# Designing a minibinder against a four helix bundle protein

The target is a four helix bundle protein from Candidatus Magasanikbacteria.

Target sequence: MEGFKKILKQKMHNFVEKIFLETKNFPKEEIYVTTSQLKRAALSIILNYTEGYARFTEKNQLNFMRTSFGSAKETEYLLYLSKRLNFLPENKYKELNSQLDEINAMLWSEIDSLSNSIDSQKKAPS

Starting binder: SEEEDVEELKELLARAVENGGMPPPEDYERAVEIIERLPKEVTTDAAVEFVNENLPPDSPEAEAKRAAIRRDLAQFPPGSGEMALLAILMVLN

Predicted structure:
């Protein structure tokens, strides 16, 4: 599991870096609107993921993992919006969306594993 | 030295801004390493100084960012270098 977490964080980092670089090409009038929203949502993915491992209980860890997943879904929408508004070229949208799909799948797998671990503790034999 | 670490951290933050606000992986890892060596108050002061050097210090924006940095970093135990860095990057972006 530690190798999985390291790989996922690397994917999150690379994705966030690419988002930040691509938003440099967005119209300047979007700095405080679309650009800011997209950058913050993307950064929140890795921030919440990392904060989850600073917590001592699996329930708190799960809460942060779910918040990270929510940030990923917000990022997904903002990427789509950026494409629809022609801020982001179609080829860049497809590349970023594919990276985010992979992150979502890995993040969901970890959420499911953690949720099952918590449920097993509640259903422990008497 | 601690002073050399503070100056390198501020340089890494400046490079992150030039890179769109997120440091490339090598700079990210180096910044985390530096922050983990520094006392938390020194890291906080360095980030606050970075805000003062990159925004008008008397502006409401600079004041809000300094307050956010102090608030957010105060919550982390010593040795939370990655969390501190990500919190700083969130405030700066």
């Amino acid at each position: 599991m530690e190798g999985f977490k390291k790989i996922l964080k690397q994917k999150m980092h690379n994705f966030v870096e690419k988002i930040f670089l691509e938003t440099k090409n967005f119209p300047k009038e979007e700095i405080y609107v679309t650009t800011s929203q997209l950058k913050r949502a993307a950064l929140s993915i890795i921030l919440n993921y990392t904060e989850g491992y600073a917590r001592f209980t699996e329930k708190n860890q799960l809460n942060f993992m779910r918040t990270s997943f929510g940030s990923a879904k917000e990022t997904e929408y903002l990427l789509y919006l950026s494409k629809r508004l022609n801020f982001l070229p179609e080829n860049k949208y497809k590349e970023l969306n594919s990276q985010l799909d992979e992150i979502n799948a890995m993040l969901w797998s970890e959420i499911d594993s953690l949720s099952n671990s918590i449920d097993s503790q509640k259903k422990a034999p008497s | 030295s601690e002073e050399e670490d503070v100056e390198e951290l501020k340089e890494l933050l400046a490079r992150a801004v030039e890179n769109g606000g997120m440091p490339p992986p090598e700079d990210y890892e180096r910044a985390v390493e530096i922050i983990e060596r520094l006392p938390k108050e020194v890291t906080t002061d360095a980030a606050v100084e970075f805000v003062n050097e990159n925004l008008p210090p008397d502006s409401p924006e600079a004041e809000a960012k300094r307050a956010a940095i102090r608030r957010d970093l105060a919550q982390f135990p010593p040795g939370s270098g990655e969390m501190a860095l990500l919190a700083i990057l969130m405030v700066l972006n």

All structures here are computed, and every effect on binding comes from a calculated assessment of the interface rather than from an experiment.

## The loop after helix 1 and the face of helix 5

What does P24E/L86R do to the starting binder? It is predicted to diminish binding sharply, leaving no reliable bound structure. The binder's loop residue Pro24 only grazes the target's His13 and Glu17, while Leu86, in helix 5, rests against the target's Ile46 and Leu47. A charge probably suits that greasy patch poorly, though either mutation could be responsible.

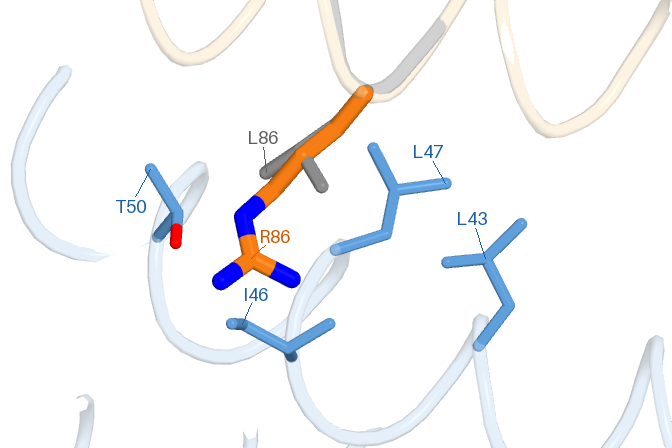
L86R overlaid on the earlier pose near the target's Ile46 and Leu47, with the old side chain gray, the new one orange and target residues blue. The close-ups each come from a single predicted structure, whose polar contacts are dashed; the description keeps to bonds found in a majority of the models.

What about P24T alone? The modelled interaction gets stronger, and this design becomes the incumbent, the best so far, on which further mutations are made. Threonine brushes the target's His13 and Glu17 just as proline did, so the contacts do not explain the gain. A more flexible loop is one possibility.

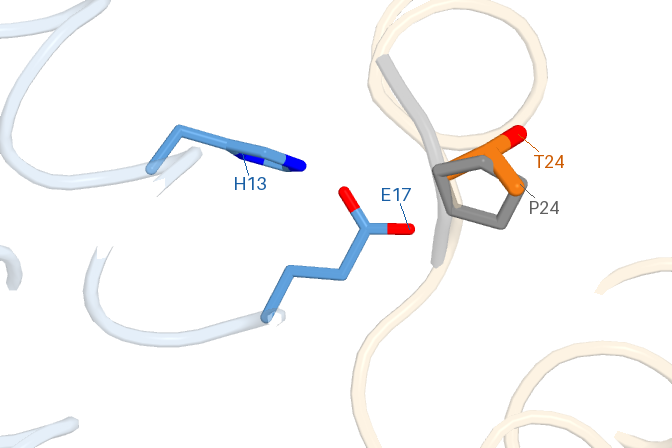
P24T beside the target's His13 and Glu17.

How does helix 5 respond to M90A? Predicted binding weakens. The binder's Met90 lies against the target's Arg40 and Leu43, whereas alanine hardly reaches Leu43. The long, nonpolar side chain apparently covers surface that a methyl group cannot.

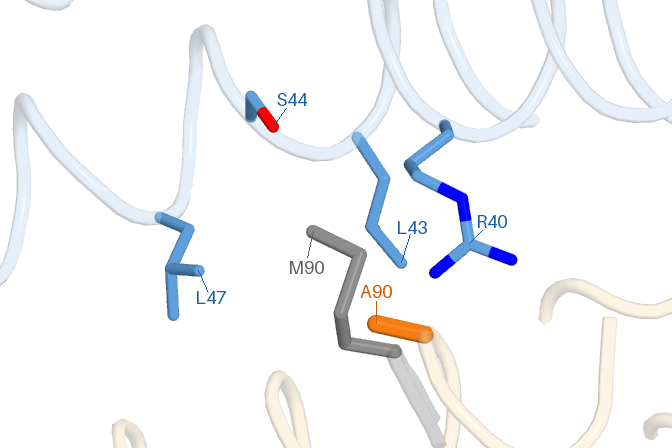
M90A with the target's Arg40, Leu43, Ser44 and Leu47.

What follows from F76S/L86V/M90P? The modelled interaction gets much weaker, and the binder's placement becomes uncertain. Its Phe76, in a loop, has no lasting target contact, but Leu86 meets the target's Leu47 and Thr50, and Met90 meets Arg40 and Leu43. Valine is shorter than leucine and proline disrupts helices, so helix 5 may suffer twice, although the effects cannot be separated.

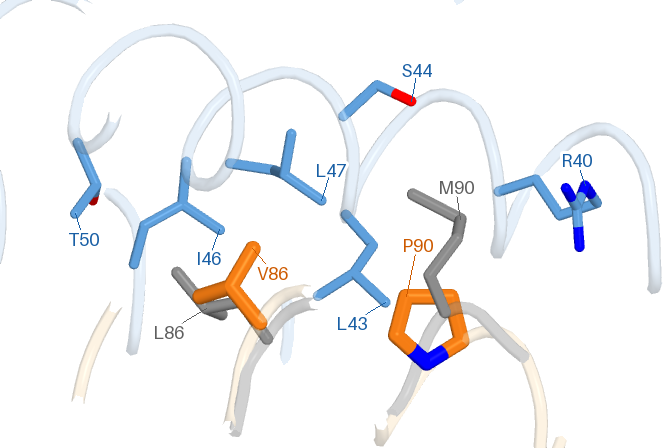
L86V and M90P overlaid on the earlier pose, near the target's Arg40, Leu43, Leu47 and Thr50.

How does E82R/M83P/L89I fare? It is predicted to diminish binding greatly, with no dependable docking. The incumbent's Glu82 forms a salt bridge with the target's Lys9, Met83 leans on Leu47, Thr50 and Glu51, and Leu89 skims Leu43. Arginine would put like charges together, and proline could distort helix 5. Either might account for the loss.

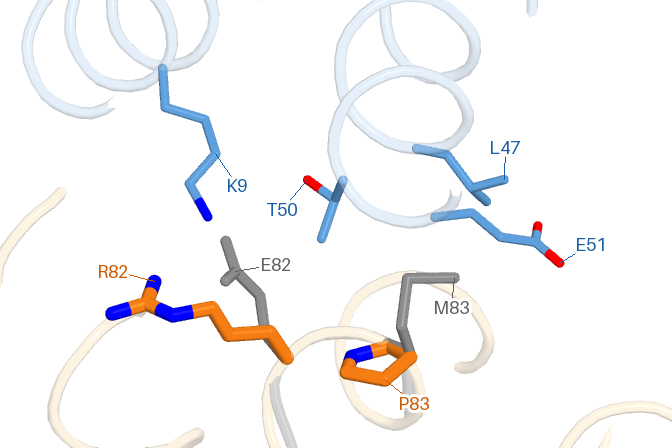
M83P and E82R overlaid on the earlier pose, near the target's Lys9, Leu47, Thr50 and Glu51.

And E2R/L55E/L86Y? Predicted binding falls steeply, and no convincing complex emerges. Of these binder positions, only 86 consistently touches the target, at Leu47 and Thr50. Tyrosine may be too bulky there, but the mutations in helix 1 and the loop at 55 could also disturb the binder's fold.

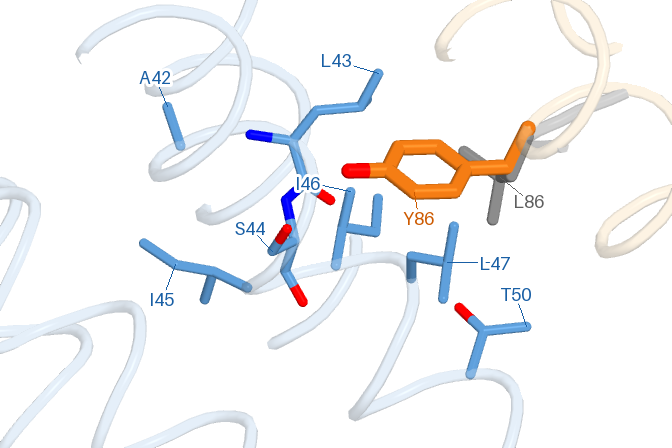
L86Y overlaid on the earlier pose, near the target's Leu43, Ile46, Leu47 and Thr50.

## Helix 2 and its neighbours on the binding face

What happens with P25L, in helix 2? This mutation is predicted to boost binding and is carried forward. The binder's Pro25 sits against the target's His13. Leucine keeps that contact, extends to Gln10 and adds a backbone hydrogen bond to His13. Unlike proline, it has a backbone NH to donate, and the new bond and wider packing plausibly both help.

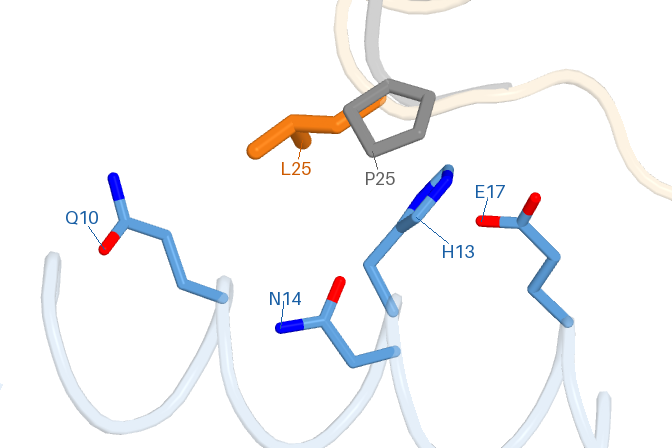
P25L with the target's Gln10, His13, Asn14 and Glu17.

Where does T24Q/L86K/M90E leave the design? The modelled interaction is far weaker, and the binding arrangement cannot be trusted. The incumbent's Thr24 is marginal to the interface, but Leu86 covers the target's Ile46, Leu47 and Thr50, and Met90 covers Arg40 and Leu43. Glutamate might in principle pair with Arg40, yet burying charges against this largely nonpolar surface is likely costly. No single mutation can be blamed.

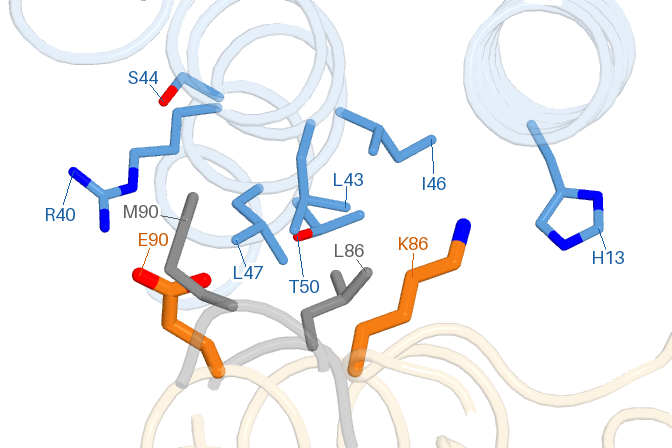
L86K and M90E near the target's Arg40, Leu43, Ile46, Leu47 and Thr50.

What does L25F bring? It is predicted to diminish binding. Phenylalanine retains leucine's packing with the target's Gln10 and His13, along with the backbone hydrogen bond. The contacts therefore offer no explanation, though a rigid ring may fit less comfortably.

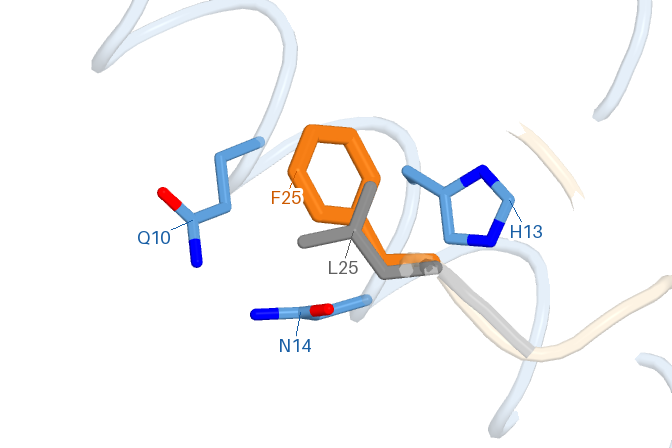
L25F with the target's Gln10, His13 and Asn14.

## The C-terminus and helix 4

What comes of D72Q/N93Q? The modelled interaction strengthens, making this the new incumbent. Binder position 72, in helix 4, has no persistent target contact before or after. At the C-terminus, Gln93 preserves Asn93's contact with the target's Phe20 and its hydrogen bond to Lys39, but no longer packs against that lysine. The longer amide may sit better, yet no new contact explains the gain, and either mutation could supply it.

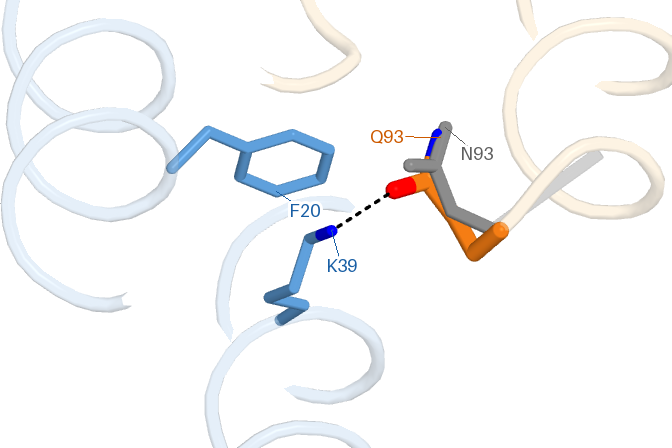
N93Q with the target's Phe20 and Lys39.

How about A64Q, also in helix 4? Predicted binding is essentially unchanged, so the incumbent keeps Ala64. Neither side chain engages the target steadily, which fits the neutral result.

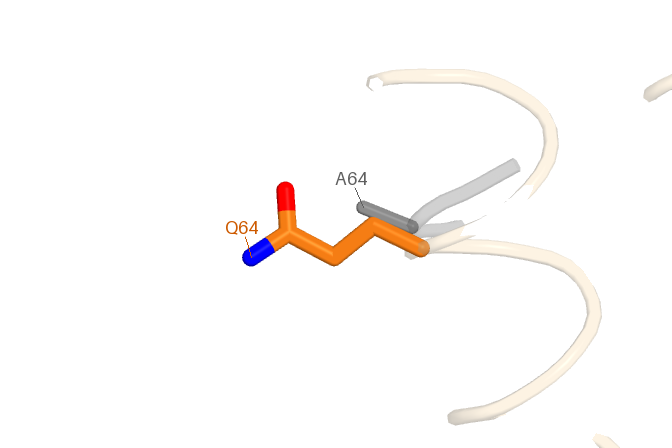
A64Q, with no target residue close enough to be drawn.

## Side chains of helices 5 and 2

What is the effect of L86I? The modelled interaction gets weaker. Isoleucine at this binder position still meets the target's Ile46 and Leu47 but loses Thr50. It is the same size as leucine and branches closer to the backbone, which suggests that shape matters here as well as hydrophobicity.

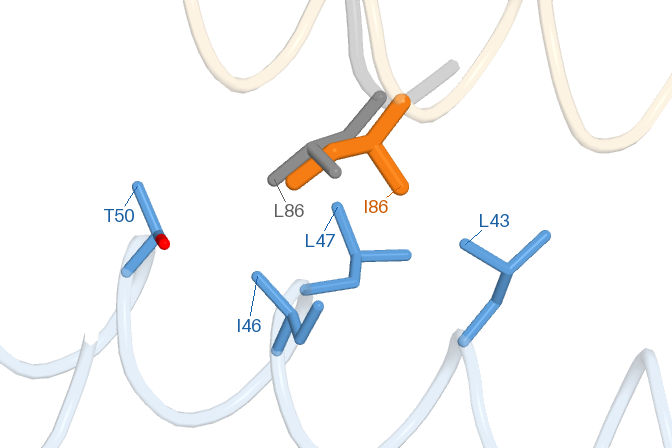
L86I with the target's Leu43, Ile46, Leu47 and Thr50.

What if the mutation is E82N? Predicted binding drops drastically, and the model no longer settles on a credible complex. The binder's Glu82 touches the target's Lys9 and Thr50 and pairs its charge with the lysine. Neutral asparagine cannot form that salt bridge, so the negative charge seems important, although the side chain is also shorter.

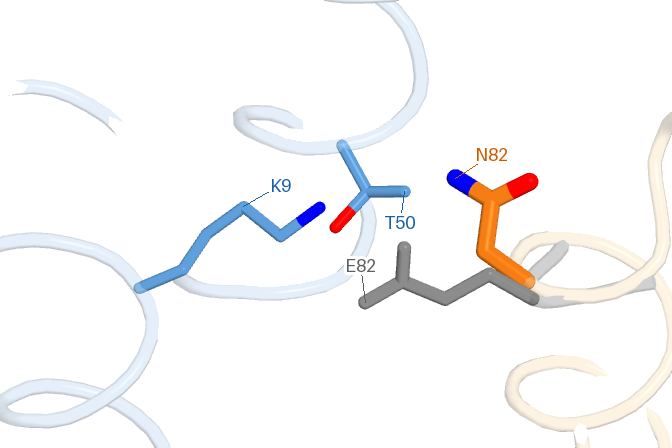
E82N overlaid on the earlier pose, near the target's Lys9 and Thr50.

How does L25K compare with the incumbent? It is predicted to diminish binding severely. The binder's new lysine keeps the contact with the target's Gln10 and the backbone hydrogen bond to His13, but stops packing against His13. The hydrogen bond appears insufficient without a well-fitting nonpolar side chain beside the ring.

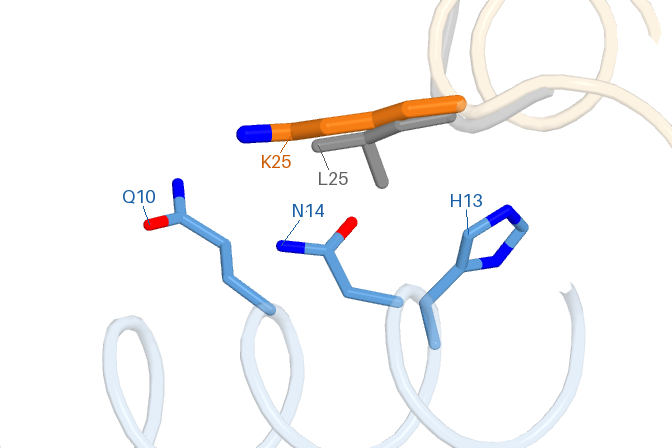
L25K with the target's Gln10, His13 and Asn14.

And what of L86M? The modelled interaction becomes much weaker. Methionine keeps the target's Ile46 and Leu47 and gains Leu43, but gives up Thr50, while the binder's Met83 loses its contact with the target's Glu51. The unbranched chain may shift how helix 5 sits.

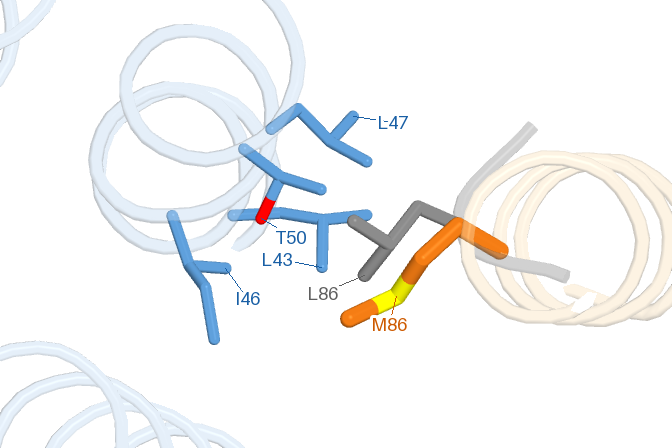
L86M with the target's Leu43, Ile46, Leu47 and Thr50.

What does E29D/E82D/L89I do? Together these mutations are predicted to boost binding, and they are kept. In the binder's helix 2, Asp29 gives up Glu29's faint contact with the target's Gln10. Asp82 retains the Lys9 salt bridge and the Thr50 contact, and Ile89 nestles against Leu43, which leucine only skimmed. That closer packing may help, but no mutation is isolated. Aspartate is about the size of asparagine, so the loss with E82N probably reflects charge more than length.

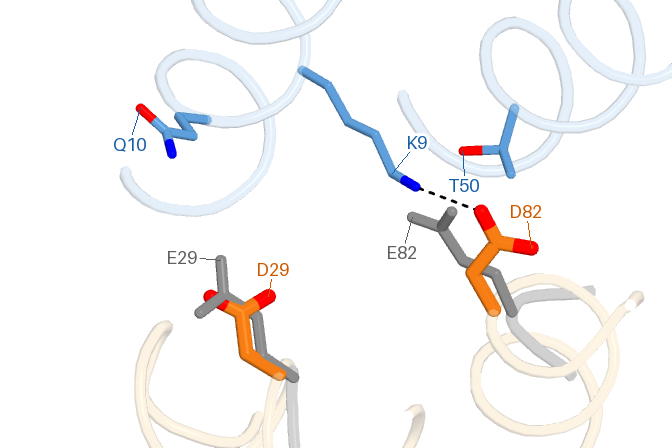
E82D and E29D with the target's Lys9, Gln10 and Thr50.

## The assembled interface

The best design combines P24T/P25L/E29D/D72Q/E82D/L89I/N93Q. Its interface is modelled with confidence, and its predicted binding is far stronger than that of the starting binder.

Final binder: SEEEDVEELKELLARAVENGGMPTLEDYDRAVEIIERLPKEVTTDAAVEFVNENLPPDSPEAEAKRAAIRRQLAQFPPGSGDMALLAIIMVLQ

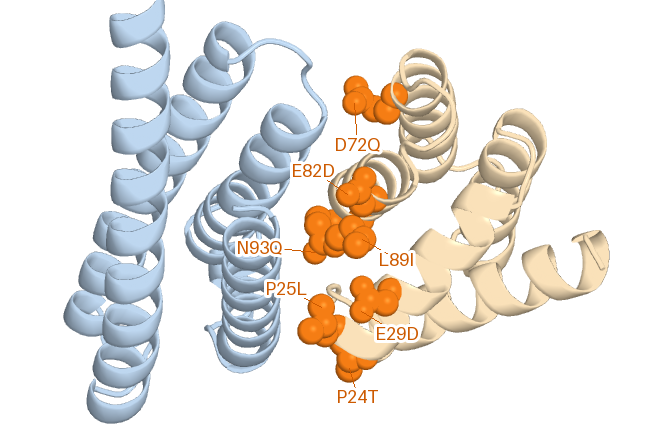
The final complex, with the target pale blue, the binder pale orange and side chains that differ from the start shown as orange spheres.

The predictions favor a nonpolar face on helix 5, laid against the target's Leu43, Ile46, Leu47 and Thr50. Leucine at binder position 86 does better than even isoleucine or methionine, and position 90 prefers methionine to alanine. Met83 and Ile89 complete the face, though neither is tested alone. At its edge, position 82 favors an acidic side chain to pair with the target's Lys9.

Around the target's His13, the predictions favor leucine at binder position 25, which supplies both packing and a backbone hydrogen bond, and threonine over proline at 24. The binder's Met22, never varied, lies among the target's His13, Val16, Glu17, Phe20 and Leu43, while an amide at 93 touches Phe20 and hydrogen bonds to Lys39.

The modelled results argue against removing the negative charge at 82 or placing lysine or phenylalanine at 25. They also caution against prolines in helix 5 and charged or bulky residues on its nonpolar face, although that evidence comes only from designs carrying several mutations.